Q: The target is the bacterial small ribosomal subunit protein bS20: MAHSLSAQKRVRQNAKARLRNRARKSMVKTQVKRFEQMLASGDLNAAQEQLRLLTKKLDKVASTSTMHKNTASRMKSRLTRRLNALREKVS

The starting design is an 89-residue minibinder: GEEERLESLEKEERELLGLMKVQAREFVIVMGDLGALMKKFKEKAKEGMSEEERRKLKSQIRSTASDAGEYLSNYMELAALLEQVREEM

Structure prediction before any mutation:
Amino acid sequence: MAHSLSAQKRVRQNAKARLRNRARKSMVKTQVKRFEQMLASGDLNAAQEQLRLLTKKLDKVASTSTMHKNTASRMKSRLTRRLNALREKVS
Amino acid sequence: GEEERLESLEKEERELLGLMKVQAREFVIVMGDLGALMKKFKEKAKEGMSEEERRKLKSQIRSTASDAGEYLSNYMELAALLEQVREEM
């Protein structure tokens, strides 16, 4: 009863998938923090571009098992509202 | 066959290297952010900082250091998987 090569490959593939998902979550977290910093500095143009990139990342992550689509949608809505609030302040 | 096995392992190797490269890049960026926050803390400490400012900057430093730790941990675990792949090649 030895570990087969196919069983060892499955274990490695599962670990790889978990780490890929964790890396994707870390990247989303970092990009949200960058967006929040741009909002705090009042840099509307930078915040707008950062939200565009973050939205693209959220949509990609939500298409996988990493994040639920409802969670991504709520995050996008919240972040957009914060951008619009900044836009009103600087207009 | 053996050729298909090696091609599959080479694909895994490329995927792992790609993920590791992203973690390393983010780690370097976040370490830069950490350095800037620590410099800001030192400068504001000379000027006299309110307790609220001190708490906020310390929280930002801790959070940034935690992010760096996550990228490093991800990198190290991916490197361990890469070693397994290379041992099978």
């Amino acid at each position: 009863m030895a570990h087969s090569l196919s069983a060892q490959k499955r274990v490695r593939q599962n670990a790889k998938a978990r780490l890929r998902n964790r890396a994707r979550k870390s990247m989303v977290k970092t990009q949200v923090k960058r967006f929040e910093q741009m909002l705090a500095s009042g840099d509307l143009n930078a915040a707008q571009e950062q939200l565009r990139l973050l939205t693209k990342k959220l949509d990609k992550v939500a298409s996988t098992s990493t994040m639920h689509k409802n969670t991504a949608s709520r995050m996008k809505s919240r972040l957009t509202r914060r951008l619009n609030a900044l836009r009103e302040k600087v207009s | 066959g053996e050729e298909e096995r090696l091609e599959s392992l080479e694909k895994e190797e490329r995927e792992l290297l790609g993920l590791m490269k992203v973690q390393a890049r983010e780690f370097v960026i976040v370490m830069g952010d950490l350095g800037a926050l620590m410099k800001k803390f030192k400068e504001k400490a000379k000027e006299g900082m309110s307790e609220e400012e001190r708490r906020k900057l310390k929280s930002q430093i801790r959070s940034t250091a935690s992010d760096a730790g996550e990228y490093l941990s991800n990198y190290m675990e991916l490197a361990a998987l890469l070693e397994q792949v290379r041992e099978e090649m």

Where do they meet?

A: Two binder helices lie along a helical stretch of the target rich in lysine and arginine, with Leu19, Ala23 and Ser26 near its middle. All structures and binding effects here are computed and would need experimental confirmation.

Q: The starting design is the current lead. Trial 1 gives it threonine in place of Ser8, histidine in place of Glu12 and serine in place of Glu70. What happens?

A: Ser8 has no stable partner, Glu12 pairs with target Arg12, and Glu70 with target Ser26 and Lys29. Predicted binding is greatly reduced, and no reliable pose emerges. Removing two acids facing a basic target may be responsible.

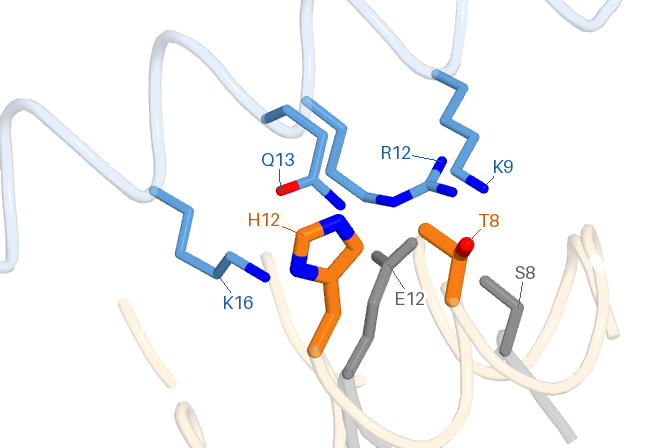
Histidine in place of Glu12 and threonine in place of Ser8, overlaid on the earlier pose, with old side chains gray, new ones orange and target residues, including Arg12, blue. Throughout, dashed lines are the polar contacts of just the one model drawn; the discussion ignores those that don't recur across predictions.

Q: Trial 2 puts asparagine in place of Glu12, glutamine in place of Ser73 and aspartate in place of Asn74.

A: Glu12 pairs with target Arg12; Ser73 grazes target Arg22, and Asn74 hydrogen-bonds to it. Predicted binding is sharply reduced. Without a trustworthy pose, the cause is unclear, though both trials remove Glu12.

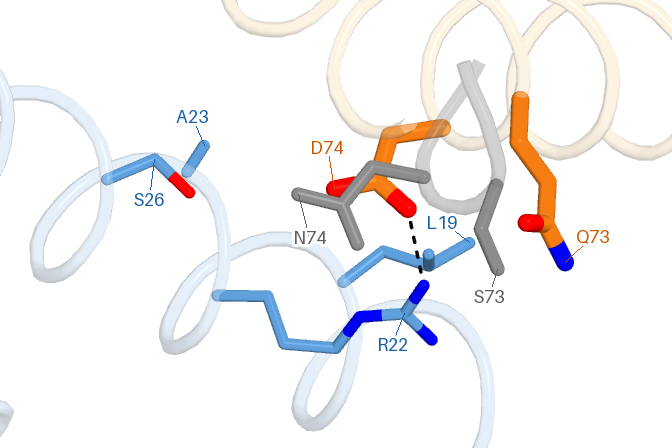
Aspartate in place of Asn74 and glutamine in place of Ser73, near target Arg22.

Q: Trial 3 has tyrosine in place of Leu19, asparagine in place of Ser63 and arginine in place of Glu70.

A: The originals touch target Arg20, Lys33, and Ser26 plus Lys29, respectively. Predicted binding is reduced. The pose is uncertain, but arginine might repel target Lys29.

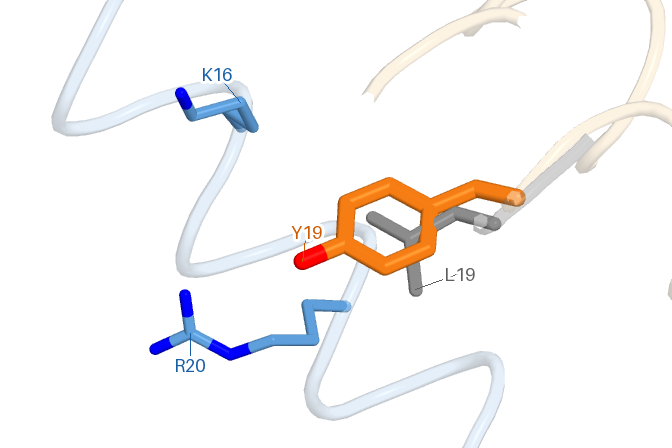
Tyrosine in place of binder Leu19, near target Lys16 and Arg20.

Q: What of trial 4, with valine in place of Arg25, tryptophan in place of Asp67 and glutamine in place of Val85?

A: Arg25 lacks a steady partner, Asp67 forms salt bridges with target Lys29 and Lys33, and Val85 brushes target Arg12. The swaps reduce predicted binding and leave no dependable pose, possibly through losing those bridges.

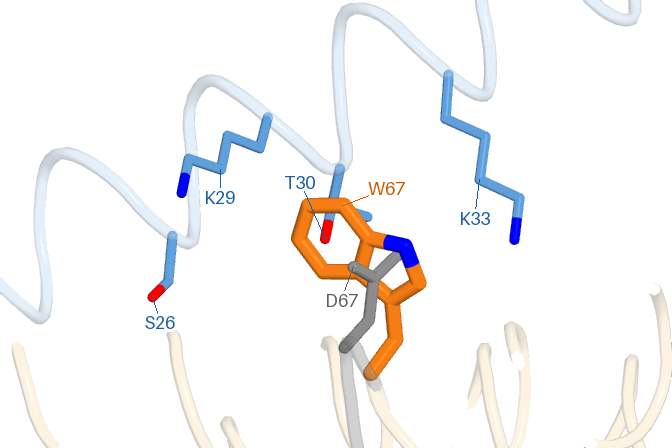
Tryptophan in place of Asp67, near target Lys29 and Lys33.

Q: Trial 5 puts phenylalanine in place of Glu88.

A: Glu88 forms a salt bridge with target Arg12. Predicted binding is essentially unchanged. The ring rests against that arginine, so packing may compensate for the lost charge pair.

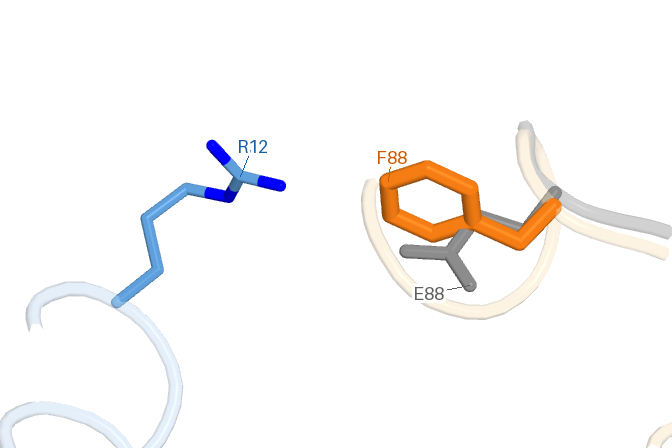
Phenylalanine in place of Glu88, near target Arg12, with the old binder overlaid on the new pose.

Q: Trial 6 has tryptophan in place of Gln23, glycine in place of Tyr71 and threonine in place of Asn74.

A: Gln23 touches target Ala23, Tyr71 hydrogen-bonds to target Ser26 and Thr30, and Asn74 to target Arg22. Predicted binding is improved, and this becomes the current lead. Trp23 covers target Arg22, Ala23 and Ser26 and hydrogen-bonds to the backbone of target Leu19. The pose shifts: binder Glu26 trades target Arg34 for Ser26 and Thr30, and binder Glu70 loses its partners. Glycine may make room for the large ring, though no swap is isolated here.

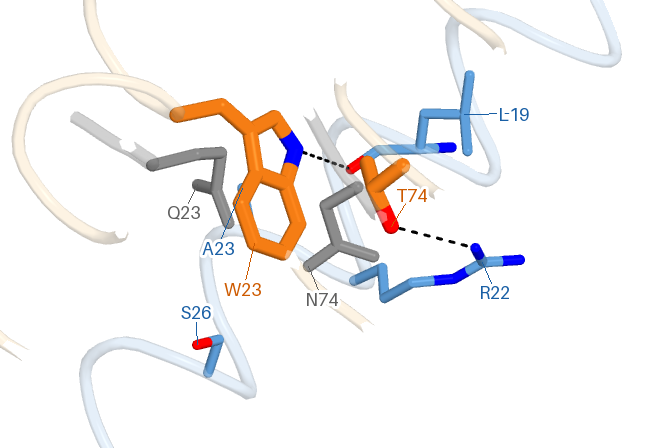
Tryptophan in place of Gln23 and threonine in place of Asn74, near target Leu19, Arg22 and Ala23.

Q: Trial 7 uses valine in place of Asp33, phenylalanine in place of Thr64 and valine in place of Leu78.

A: Asp33 pairs with target Arg34, Thr64 grazes target Lys33, and Leu78 meets target Leu19. Predicted binding stays about level. Each replacement packs against the same partner, perhaps making an even trade.

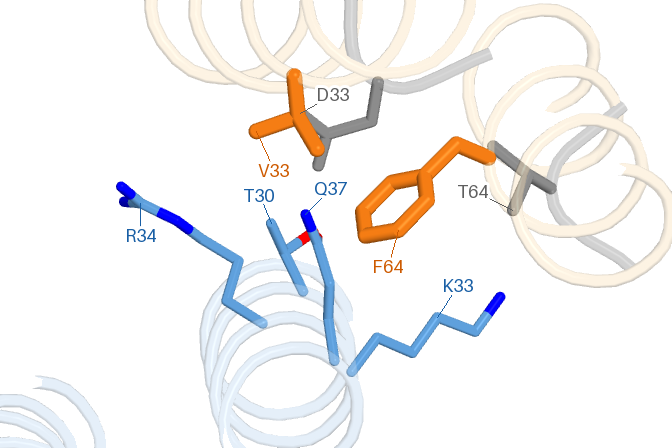
Phenylalanine in place of Thr64 and valine in place of Asp33, near target Lys33 and Arg34.

Q: And trial 8, with glutamate in place of Lys56, isoleucine in place of Thr74 and glutamine in place of Glu88?

A: Lys56 skims target Ala40, Thr74 touches target Leu19 and hydrogen-bonds to target Arg22, and Glu88 pairs with target Arg12. There is little change in predicted binding. Ile74 lies against target Arg22 and Ala23, while Gln88 hydrogen-bonds to target Gln8 and Arg12, possibly offsetting the lost bonds.

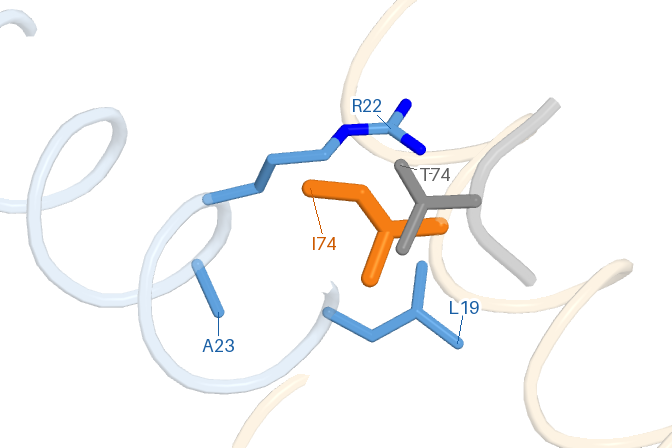
Isoleucine in place of Thr74, near target Leu19, Arg22 and Ala23.

Q: Trial 9 puts threonine in place of Trp23, tyrosine in place of Glu26 and glutamine in place of Glu77.

A: Trp23 covers the patch around target Ala23, Glu26 hydrogen-bonds to target Ser26 and Thr30, and Glu77 pairs with target Arg22. Predicted binding is reduced. Thr23 hardly reaches the patch, Tyr26 only packs, and Gln77 loses the salt bridge; any of these could contribute.

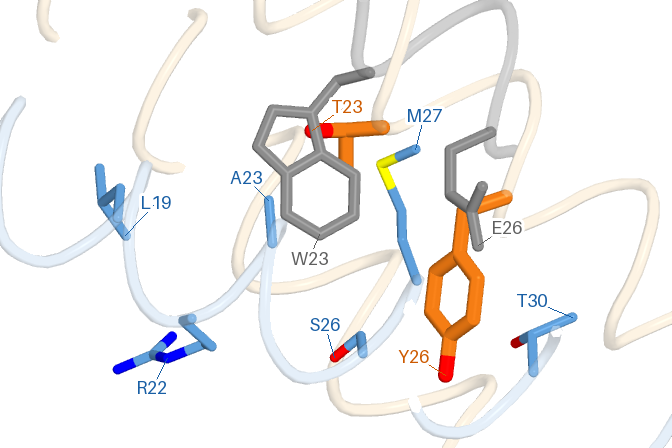
Tyrosine in place of Glu26 and threonine in place of Trp23, near target Ala23, Ser26 and Thr30.

Q: Trial 10 has phenylalanine in place of Gly71.

A: Gly71 makes no lasting contact. Predicted binding is greatly reduced. The ring meets target Ser26, while binder Glu26 loses its hydrogen bond there and binder Thr74 loses its packing, which suggests crowding.

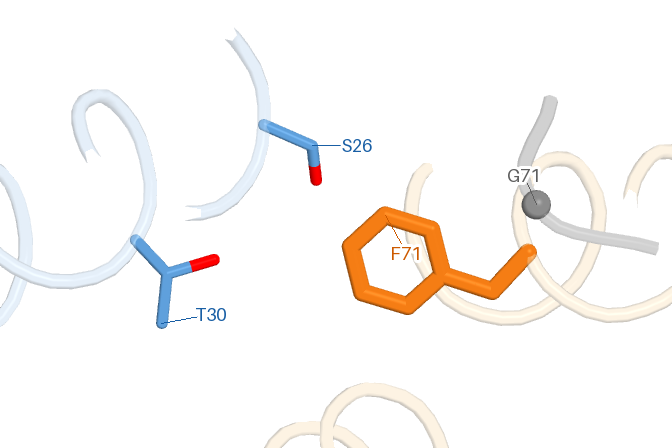
Phenylalanine in place of Gly71, near target Ser26 and Thr30.

Q: Trial 11 combines tyrosine in place of Glu15, alanine in place of Leu37 and isoleucine in place of Thr74.

A: Glu15 pairs with target Lys16, Leu37 brushes target Gln37, and Thr74 contacts target Leu19 and Arg22. Together the swaps reduce predicted binding. Tyr15 reaches target Lys16 and Arg20, Ala37 loses touch, and Ile74 packs as in trial 8. The contacts single out no cause.

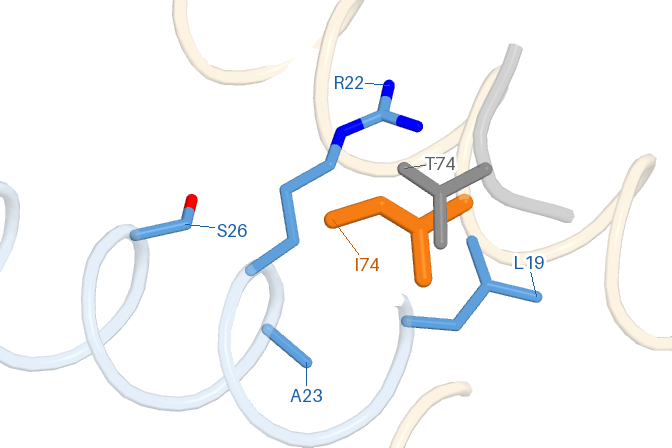
Isoleucine in place of Thr74, near target Arg22, Ala23 and Ser26.

Q: Trial 12 puts asparagine in place of Thr74.

A: Thr74 rests against target Leu19 and Arg22, hydrogen-bonding to the latter. Predicted binding is greatly improved, making this the current lead. The restored asparagine keeps the leucine contact and the hydrogen bond, so contacts don't explain the gain. Threonine's branching near the backbone may fit this helix less well.

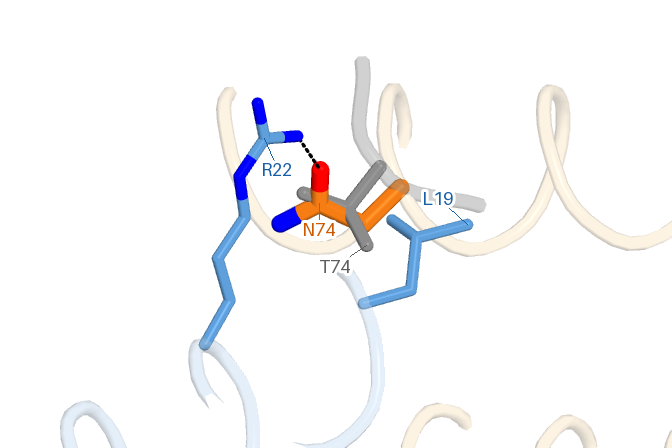
Asparagine in place of Thr74, near target Leu19 and Arg22.

Q: Trial 13 has tyrosine in place of Glu26, methionine in place of Ile29 and lysine in place of Gln60.

A: Glu26 hydrogen-bonds to target Ser26 and Thr30, Ile29 grazes target Thr30 and Arg34, and Gln60 skims target Gln37. Predicted binding is reduced. Met29 adds packing and Lys60 finds no partner, while Tyr26 again forfeits the hydrogen bonds, a plausible cost.

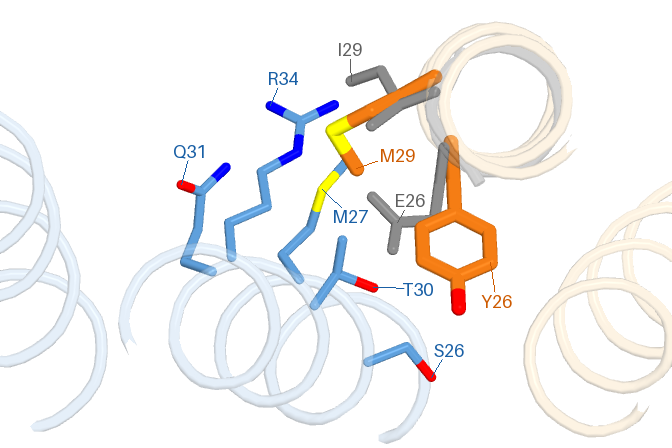
Tyrosine in place of Glu26 and methionine in place of Ile29, near target Ser26, Met27 and Thr30.

Q: What about trial 14, with phenylalanine in place of Leu16, serine in place of Trp23 and tyrosine in place of Asn74?

A: Leu16 touches target Lys16, Trp23 covers the central patch, and Asn74 bonds to target Arg22. The result is reduced predicted binding. Both new rings find packing, but Ser23 loses contact and Tyr74 lacks the hydrogen bond, probably weakening the center.

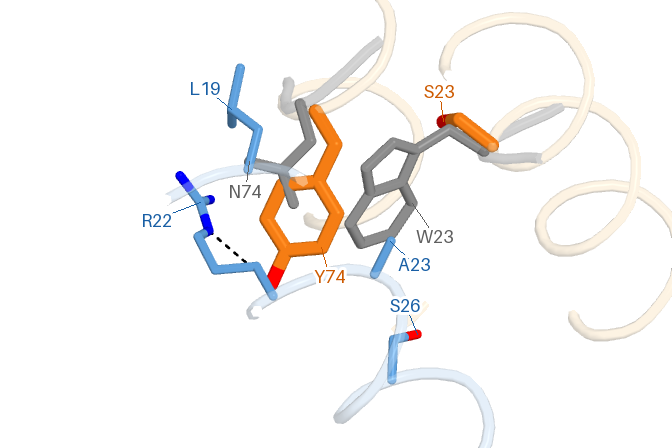
Tyrosine in place of Asn74 and serine in place of Trp23, near target Arg22 and Ala23.

Q: Trial 15 uses phenylalanine in place of Trp23, histidine in place of Gly71 and aspartate in place of Asn74.

A: Trp23 bonds to the backbone of target Leu19, Gly71 has no partner, and Asn74 bonds to target Arg22. Predicted binding is reduced, although His71 hydrogen-bonds to target Ser26 and Asp74 forms a salt bridge with the arginine. Phenylalanine cannot donate tryptophan's hydrogen bond, and histidine may crowd the site.

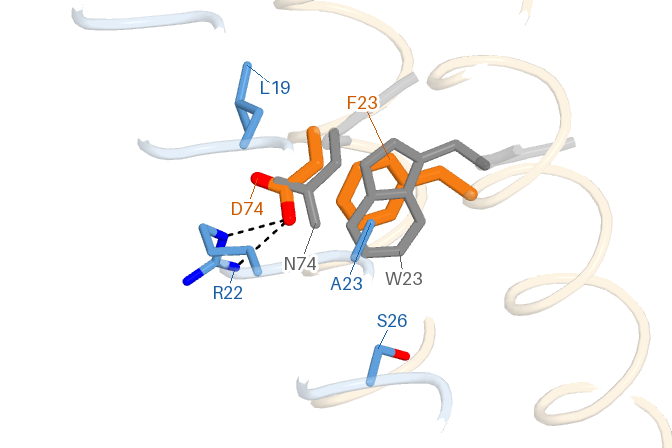
Phenylalanine in place of Trp23 and aspartate in place of Asn74, near target Leu19 and Arg22.

Q: Trial 16 puts tyrosine in place of Glu12, serine in place of Glu15 and glutamate in place of Asp33.

A: These acids pair with target Arg12, Lys16 and Arg34, respectively. Predicted binding is strongly reduced. In a shifted pose, Tyr12 and Ser15 make hydrogen bonds instead, and Glu33 scarcely reaches its partner. The lost salt bridges probably matter.

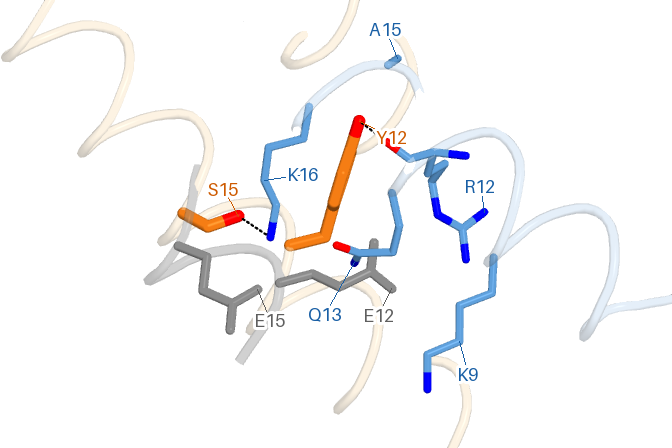
Tyrosine in place of Glu12 and serine in place of Glu15, near target Arg12 and Lys16.

Q: Trial 17 has tryptophan in place of Leu9 and tyrosine in place of both Asp33 and Lys56.

A: Leu9 brushes target Arg12, Asp33 pairs with target Arg34, and Lys56 grazes target Ala40. This reduces predicted binding. Trp9 and Tyr56 find little to hold, and Tyr33 moves to target Lys33 and Gln37, perhaps a poor exchange for the salt bridge.

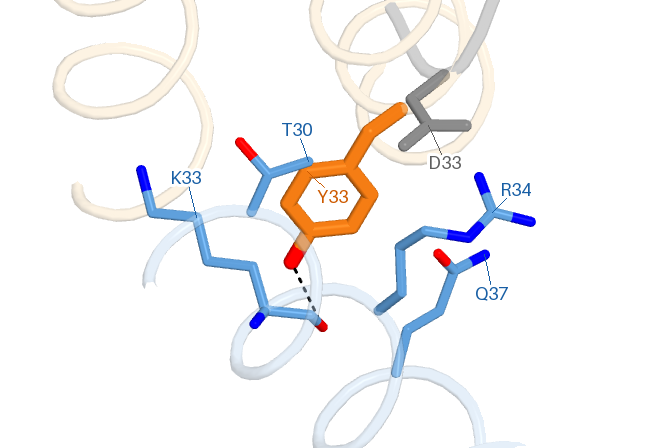
Tyrosine in place of Asp33, near target Lys33, Arg34 and Gln37.

Q: And trial 18, with arginine in place of Glu15?

A: Glu15 forms a salt bridge with target Lys16. Predicted binding is about unchanged, even with like charges now close together. That bridge seems dispensable.

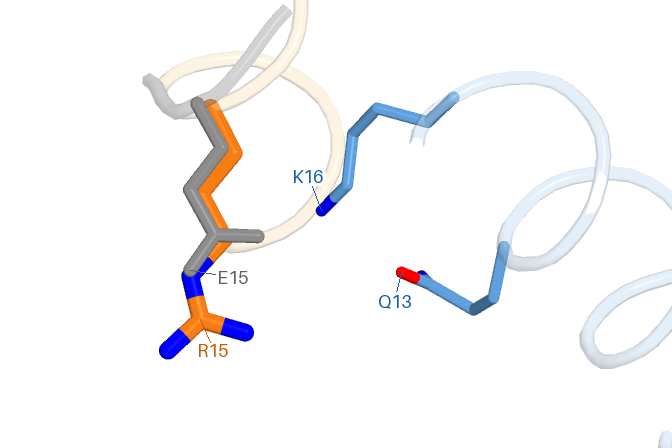
Arginine in place of Glu15, near target Gln13 and Lys16.

Q: Trial 19 puts isoleucine in place of Asn74.

A: Asn74 touches target Leu19 and hydrogen-bonds to target Arg22. Predicted binding is greatly reduced. Ile74 packs against target Arg22 and Ala23 without that bond, and binder Trp23 loses its backbone hydrogen bond. Branched like threonine, isoleucine may fit poorly here.

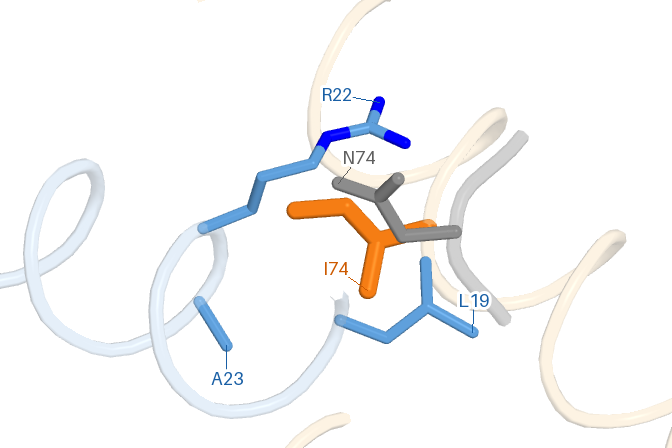
Isoleucine in place of Asn74, near target Leu19, Arg22 and Ala23.

Q: Which design is best overall?

A: The lead from trial 12: GEEERLESLEKEERELLGLMKVWAREFVIVMGDLGALMKKFKEKAKEGMSEEERRKLKSQIRSTASDAGEGLSNYMELAALLEQVREEM

It carries tryptophan in place of Gln23 and glycine in place of Tyr71. Predicted binding is greatly improved over the start, with a confidently modelled interface.

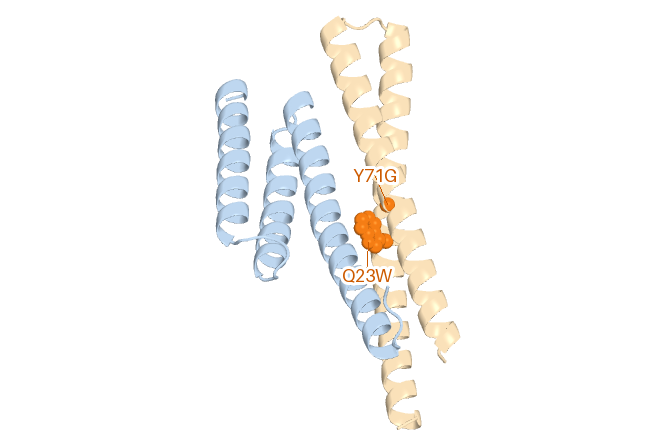
The final complex, target pale blue and binder pale orange, with side chains that differ from the start as orange spheres.

Q: What does this target want from a binder?

A: The predictions favor a center built on binder Trp23, whose broad ring covers target Ala23 and donates a hydrogen bond to the target backbone. With it they favor tiny Gly71 and compact, polar Asn74 facing target Arg22. Binder Leu19 and Leu78 add nonpolar packing against target Leu19.

Around that center they favor acids: binder Glu12 for target Arg12, Glu26 for target Ser26 and Thr30, and Asp67 for target Lys29 and Lys33, though this evidence comes from combined swaps. Binder positions 15 and 88 are more tolerant. The predictions argue against a bulky ring at 71 alongside Trp23, threonine or isoleucine at 74, smaller residues at 23, and removing several salt bridges at once.